# Side-chain preferences of a minibinder against a NADAR family protein

A tryptophan on one of the target's helices is the most distinctive residue at this site on a NADAR family protein. Around it lie an alanine-rich helical face, a phenylalanine-bearing loop and several charged side chains. All structures and binding effects described here come from modelling, and none is an experimental measurement.

Target sequence: MTEEIRFYRAVGPYGFLSNLYRQPLFFEGRFFRSAEDAYQYGKPRKTEVADWLVAAPSPHLCAAAAHALFAFDVRPDWNQIKLERMRQVLRAKFTQHRELKLSLLQTGDARLIEESATDAFWGIGKTRKGKNMLGVLLMEIRQELREEKDGR

Starting minibinder (87 residues): MRIRLDGVTVDAPYDEAVRRRAESGIVSIAVVPMDADDPDDVWLVISAERPATGEVTRVFARVPDGTIRVGALTIHRDGDTATITWD

The binder lays a β-sheet across the site. Its W43, V45, R58 and F60 cover the helical face around target W52 and L61, while its I26, S28, S47 and E49 meet the loop at target F70. In a binder loop, D15 forms a salt bridge with target R9. Each design is made from, and compared with, the best design so far.

## The helical face and its rim

V56A + V59A + F60I underperforms the starting design in silico. Binder F60 spans target W52, A56, P57, L61 and A65, whereas isoleucine no longer reaches P57 or A65. Alanine at binder position 56 gives up target F72, and position 59 only grazes target W52 with either residue. Thinner hydrophobic packing is a likely cause, though the substitutions cannot be judged separately.

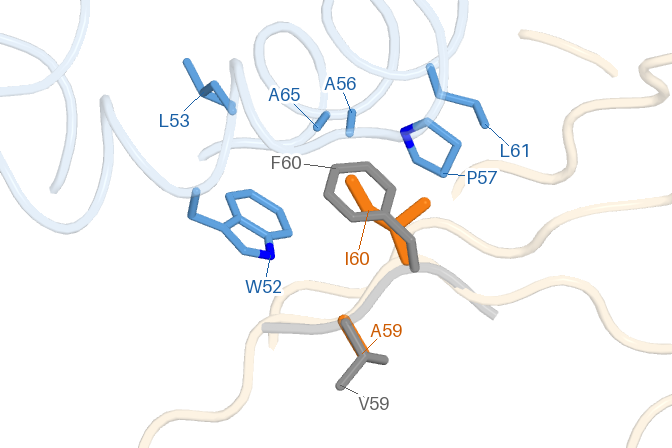
F60I and V59A near target W52, P57, L61 and A65, with old side chains in gray, new ones in orange and target residues in blue. Throughout, dashed lines are the polar contacts of just the one model drawn; only those that persist from model to model count as bonds in the text.

With S47W, predicted binding is essentially unchanged. The tryptophan keeps the serine's contact with target F70 and adds F72, but binder E49 and V56 lose their hold on F72. The large ring appears to replace existing packing more than add to it, and it is not carried forward.

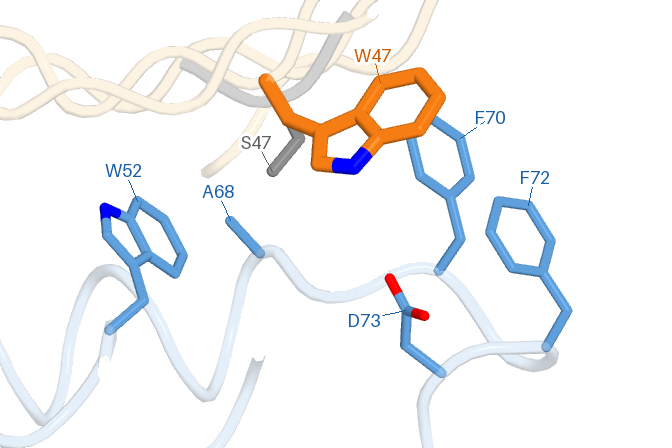
S47W beside target F70 and F72.

W43F is also neutral in silico. Both rings rest against target P57 and L61, suggesting that the smaller aromatic is enough to cover this patch. The starting design remains the best so far.

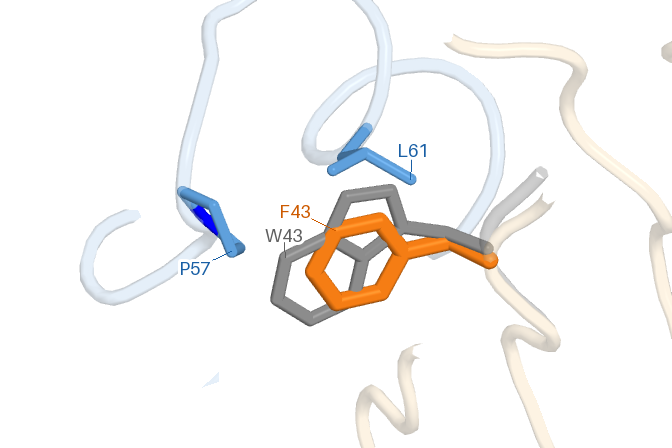
W43F against target P57 and L61.

A30V + V45Y + R58V is predicted to impair binding severely, and the model finds no reliable placement for the binder. Originally, binder V45 fits against target W52, A64 and A65, R58 lies along W52 and pairs with target D73, and A30 just brushes target A64. Tyrosine may be too bulky for this close fit, and valine cannot form the arginine's salt bridge, but without a dependable pose both explanations are tentative.

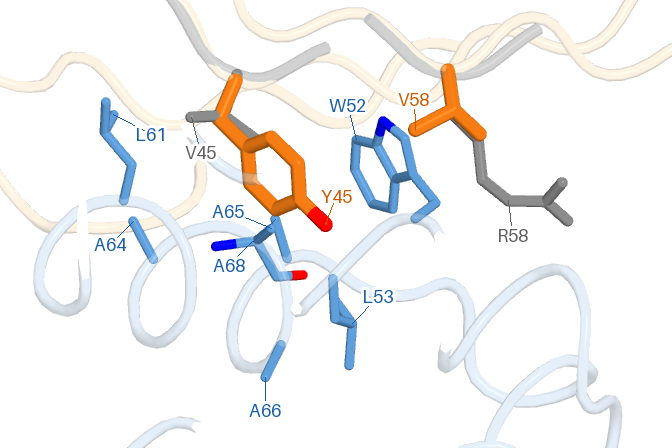
V45Y and R58V near target W52, A64 and A65, with the variant laid onto the earlier design's pose.

For R58S + F60D, predicted binding is sharply reduced, again without a trustworthy pose. Serine lacks the length and charge that binder R58 uses to reach target D73, and aspartate puts a charge where F60 covered a hydrophobic surface. Either could be responsible, and the starting design stands.

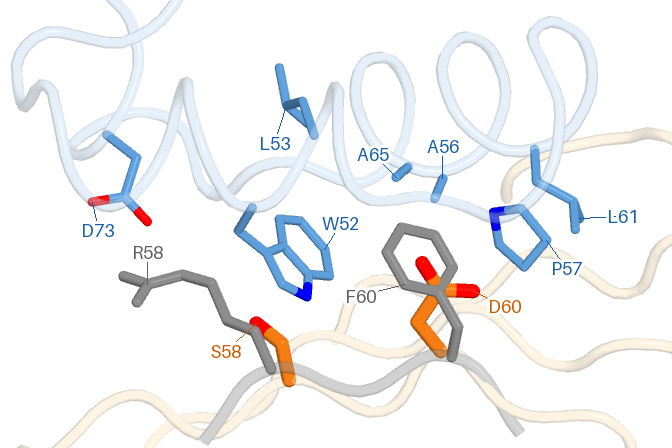
F60D and R58S near target W52, L61 and D73.

## The loops flanking the helices

S47N + E49R outperforms the starting design in silico and becomes the best design so far. Binder N47 still touches target F70 and adds a hydrogen bond to the backbone of target A68, which its amide can reach where the shorter serine did not. Binder R49 packs against target F70 and F72, as the glutamate did. The new bond is a plausible source of the gain, although arginine may also suit a region containing target D73.

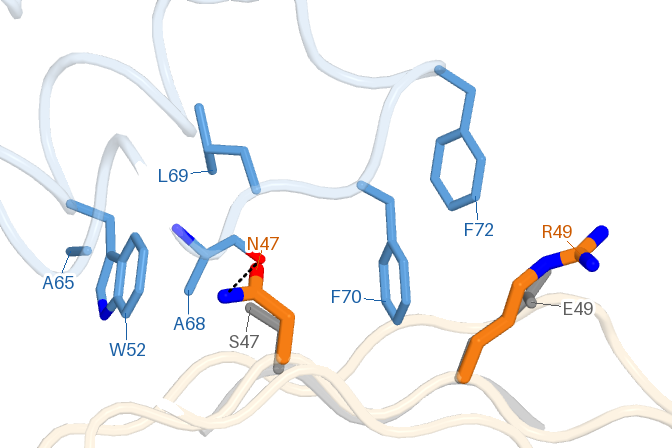
S47N and E49R beside target A68, F70 and F72.

D15Y + E16W is expected to reduce affinity. Binder D15 pairs with target R9 and hydrogen-bonds to target H60, while E16 rests on target T118. Neither aromatic replacement keeps a steady contact, so the added bulk seems to offer nothing in exchange for the lost polar interactions.

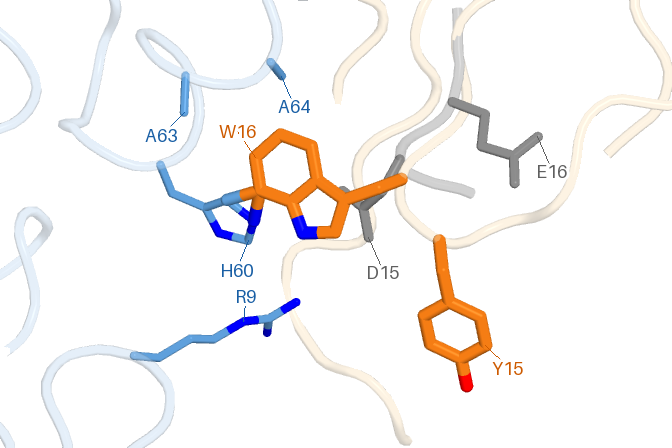
D15Y and E16W near target R9 and H60, with the old binder laid onto the new pose.

V45L + N47L underperforms in silico. Binder L45 meets the same target residues as the valine, and L47 spreads over target W52, A68, L69 and F70. However, leucine cannot hydrogen-bond to the A68 backbone, and binder S28 loses its own bond there. Broader nonpolar contact apparently fails to compensate, though L45 may share the cost. Neither this pair nor the previous one is kept.

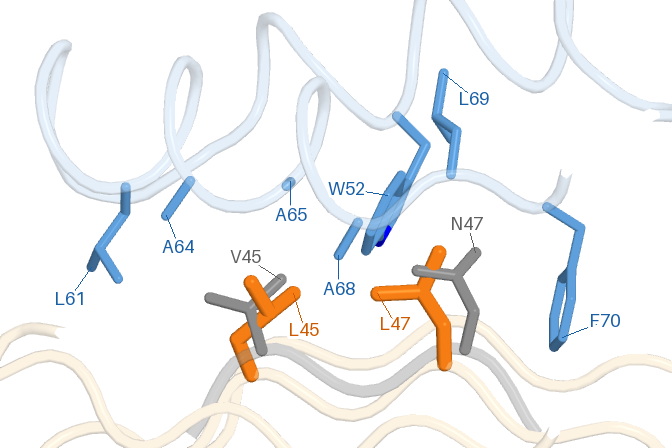
N47L and V45L against target W52, A65, A68 and F70.

## The sheet and the surface from W52 to F70

M34V is predicted to improve binding and is carried forward. Binder M34 touched target L61 in the starting complex, but in this comparison neither methionine nor valine makes a steady contact. The contacts do not explain the gain, though valine's preference for β-strands might stabilize the binder's sheet.

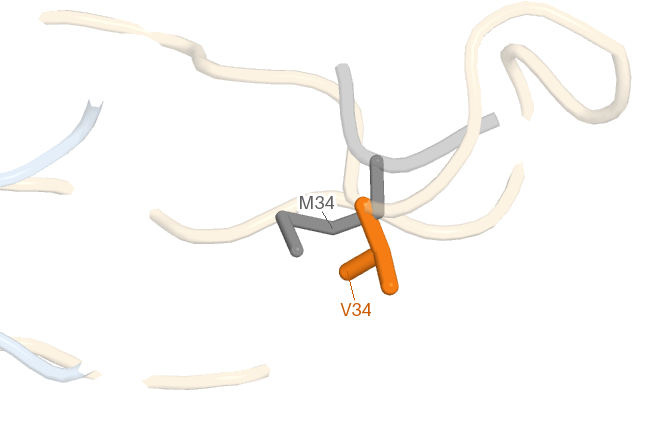
M34V, with no target residue close enough to be drawn.

S28E + I29V + A72E is expected to hurt binding. Binder S28 hydrogen-bonds to the backbone of target A68, whereas glutamate only packs against A68 and F70. Binder positions 29 and 72 have no steady target contact before or after, leaving the lost bond as the most visible explanation.

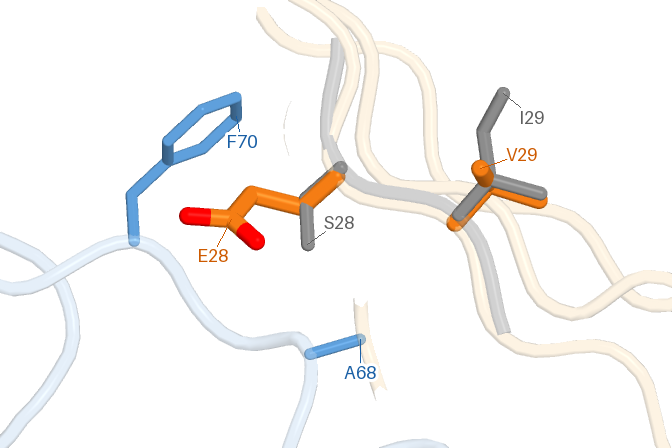
S28E and I29V near target A68 and F70.

N47D + F60W underperforms by a wide margin in silico. Aspartate at binder position 47 loses the bond to the target A68 backbone and brings a negative charge close to target D73. Tryptophan at binder position 60 gains target A55 but loses A65. Charge repulsion is a reasonable suspect, although a poor fit of the larger ring cannot be excluded.

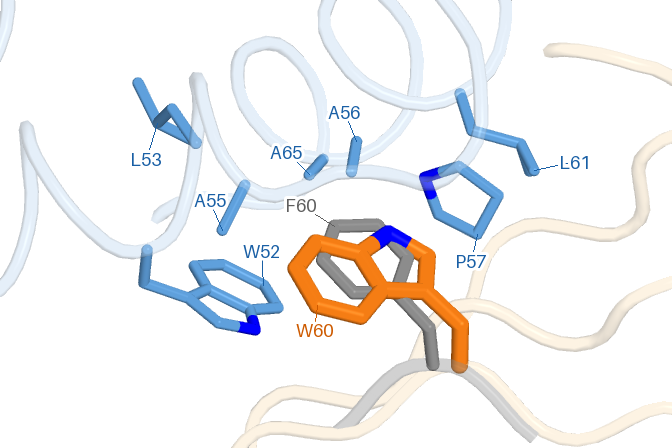
F60W among target W52, A55, L61 and A65.

Predicted binding is reduced by S28D + N47Q. Binder Q47 hydrogen-bonds to the backbone of target A65 as well as A68, and packs against W52, L69 and F70. Binder D28, however, loses both the serine's bond to A68 and its contact with F70. Richer contacts at position 47 are not enough to make the pair favorable.

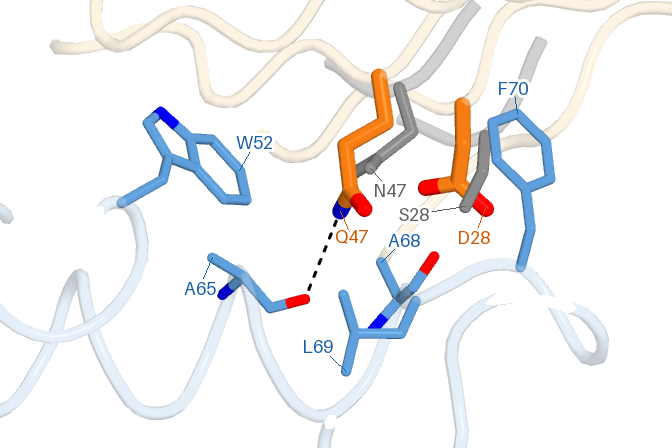
N47Q and S28D around target A65, A68 and F70.

S28E alone is predicted to impair binding. The glutamate again packs against target A68 and F70 without the backbone bond, probably because a carboxylate cannot donate a hydrogen bond as a hydroxyl can. This substitution is thus sufficient for a predicted loss in this background. The design carrying S47N + E49R + M34V remains the best so far.

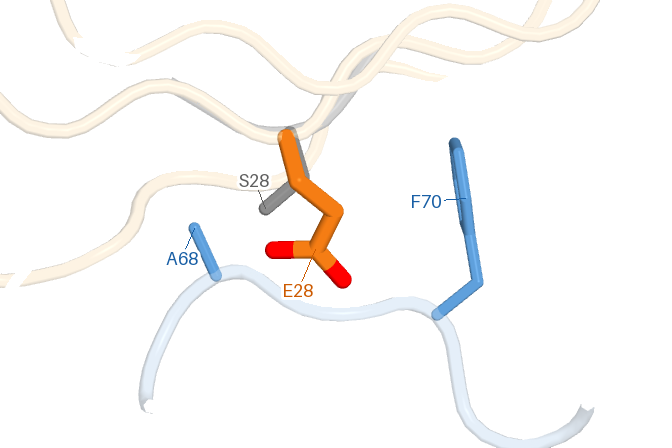
S28E beside target A68 and F70.

I26T + S28E + D35E outperforms that design in silico and replaces it. Binder T26 gives up the isoleucine's contact with target F70, E28 touches F70 without bonding to A68, and position 35 has no steady contact either way. The surrounding contacts shift: binder A30 now meets target A68 and F70, A17 moves from A68 to H67, and V32 leaves H60 and L61. Since S28E alone was unfavorable, its effect evidently depends on the accompanying substitutions, perhaps through this reseating of the sheet.

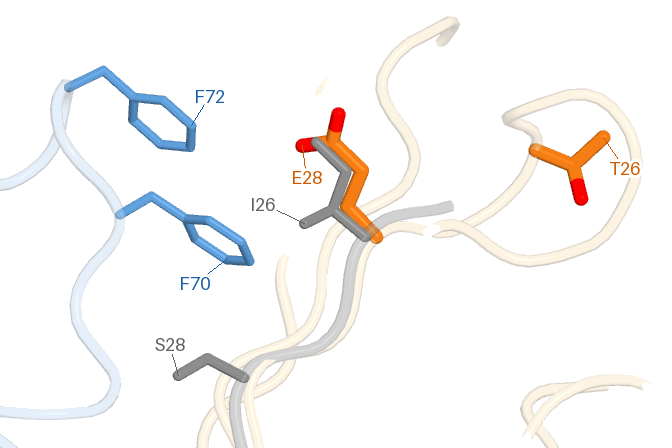
S28E and I26T near target F70 and F72, with the old binder laid onto the new pose.

## Contacts around target R9, H67 and W52

D15M is expected to reduce affinity greatly. Methionine touches target H60 but forms neither the aspartate's hydrogen bond to it nor the salt bridge with target R9. Binder E16 also leaves target T118, and binder R19 loses backbone bonds to target H67 and L69. As a single substitution, this supports a role for D15 in anchoring its part of the binder.

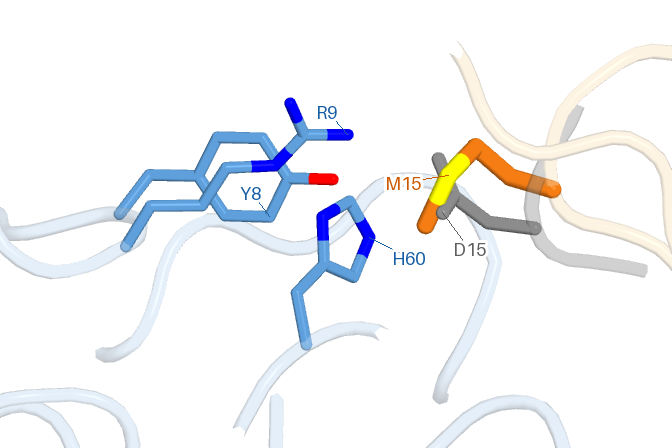
D15M near target R9 and H60.

V32N + I46L + F60Y is predicted to impair binding markedly. Binder V32 now packs against target A64, H67 and A68, whereas asparagine only skims H60. Binder position 46 remains marginal to target W52, and Y60 gains backbone bonds to target W52 and L53 while losing L61. The loss of the valine's nonpolar packing is a likely contributor.

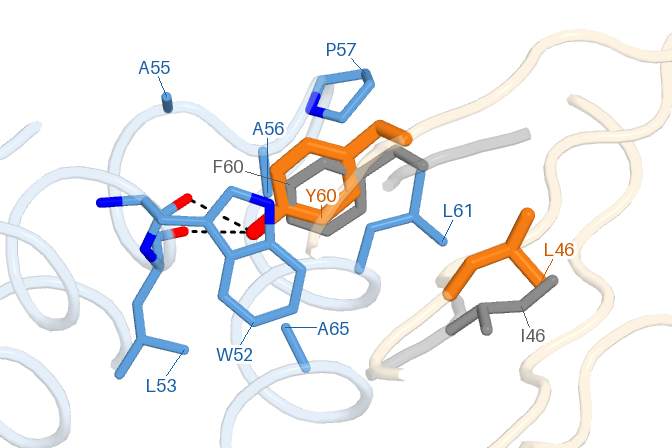
F60Y and I46L near target W52, L53 and L61.

With E28R + P33A, predicted binding is much reduced. Binder R28 touches target F70 as the glutamate did, and position 33 has no steady contact with either residue. Elsewhere, binder R19 and V32 lose target H67, and binder N47 loses a hydrogen bond to target D73. The charge reversal or the removal of proline may unsettle the sheet, but the direct contacts do not reveal the cause.

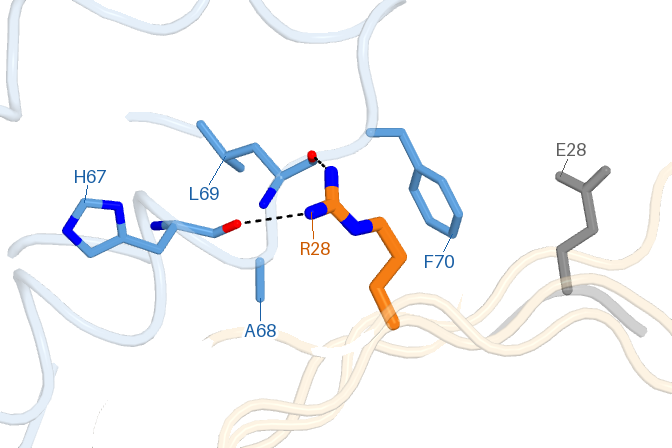
E28R near target H67, A68 and F70, with the old binder laid onto the new pose.

F60Y alone leaves predicted binding about the same and is not adopted. Tyrosine keeps the phenylalanine's packing and adds backbone bonds to target W52 and L53, possibly offset by losses at binder A30, V32 and N47. Its neutrality suggests that the earlier large loss involved V32N, I46L or their combination with it.

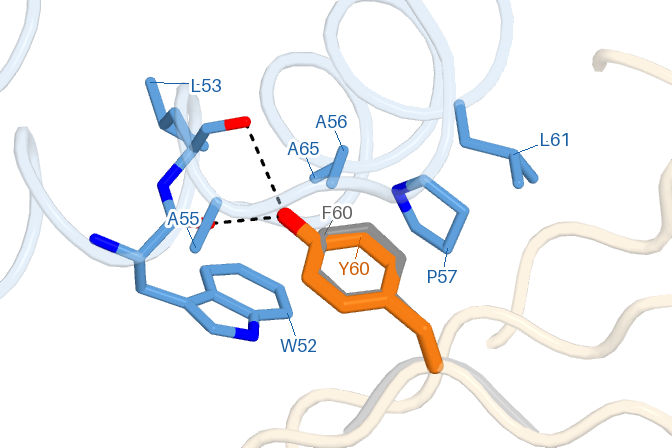
F60Y among target W52, L53, P57, L61 and A65.

## The resulting interface

The best design overall carries I26T + S28E + M34V + D35E + S47N + E49R. It far outperforms the starting design in silico, and its interface is modelled with confidence.

Final sequence: MRIRLDGVTVDAPYDEAVRRRAESGTVEIAVVPVEADDPDDVWLVINARRPATGEVTRVFARVPDGTIRVGALTIHRDGDTATITWD

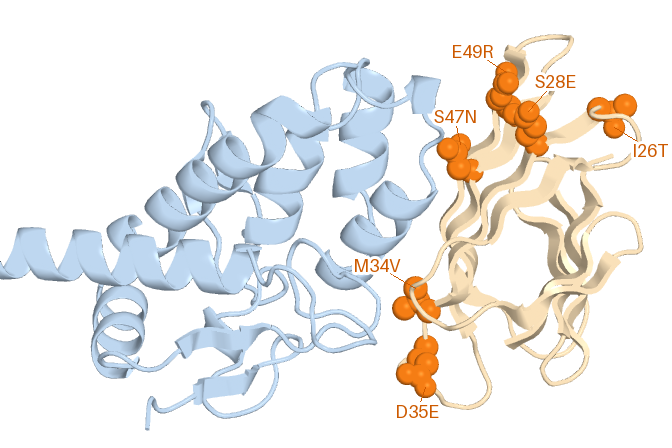
The final complex, with the target in pale blue, the binder in pale orange and side chains that differ from the start as orange spheres.

The predictions favor a nonpolar sheet face over the target's helices, edged by specific polar contacts. Binder position 60 suits phenylalanine or tyrosine against target W52, P57, L61 and A65, and position 43 accepts tryptophan or phenylalanine. Valines at binder positions 32 and 45 fit the alanine-rich helix, and valine is preferred to methionine at 34. Binder R58 lies along target W52 and pairs with an acid, E48 in the final model, although its contribution is never isolated.

At the edges, the predictions favor aspartate at binder position 15 for target R9 and H60. They also favor asparagine at 47, which bonds to the target A68 backbone and D73, together with arginine at 49 against target F72. Glutamate at binder position 28 is favored only alongside I26T + D35E.

The clearest substitution to avoid is a nonpolar replacement of binder D15. Evidence from combined substitutions also argues against an acid at binder position 47, a polar residue at 32, a bulky one at 45, a small or charged one at 60, shortening R58, and pairing arginine at 28 with the loss of P33. Extra contacts alone do not reliably improve predicted binding to this target.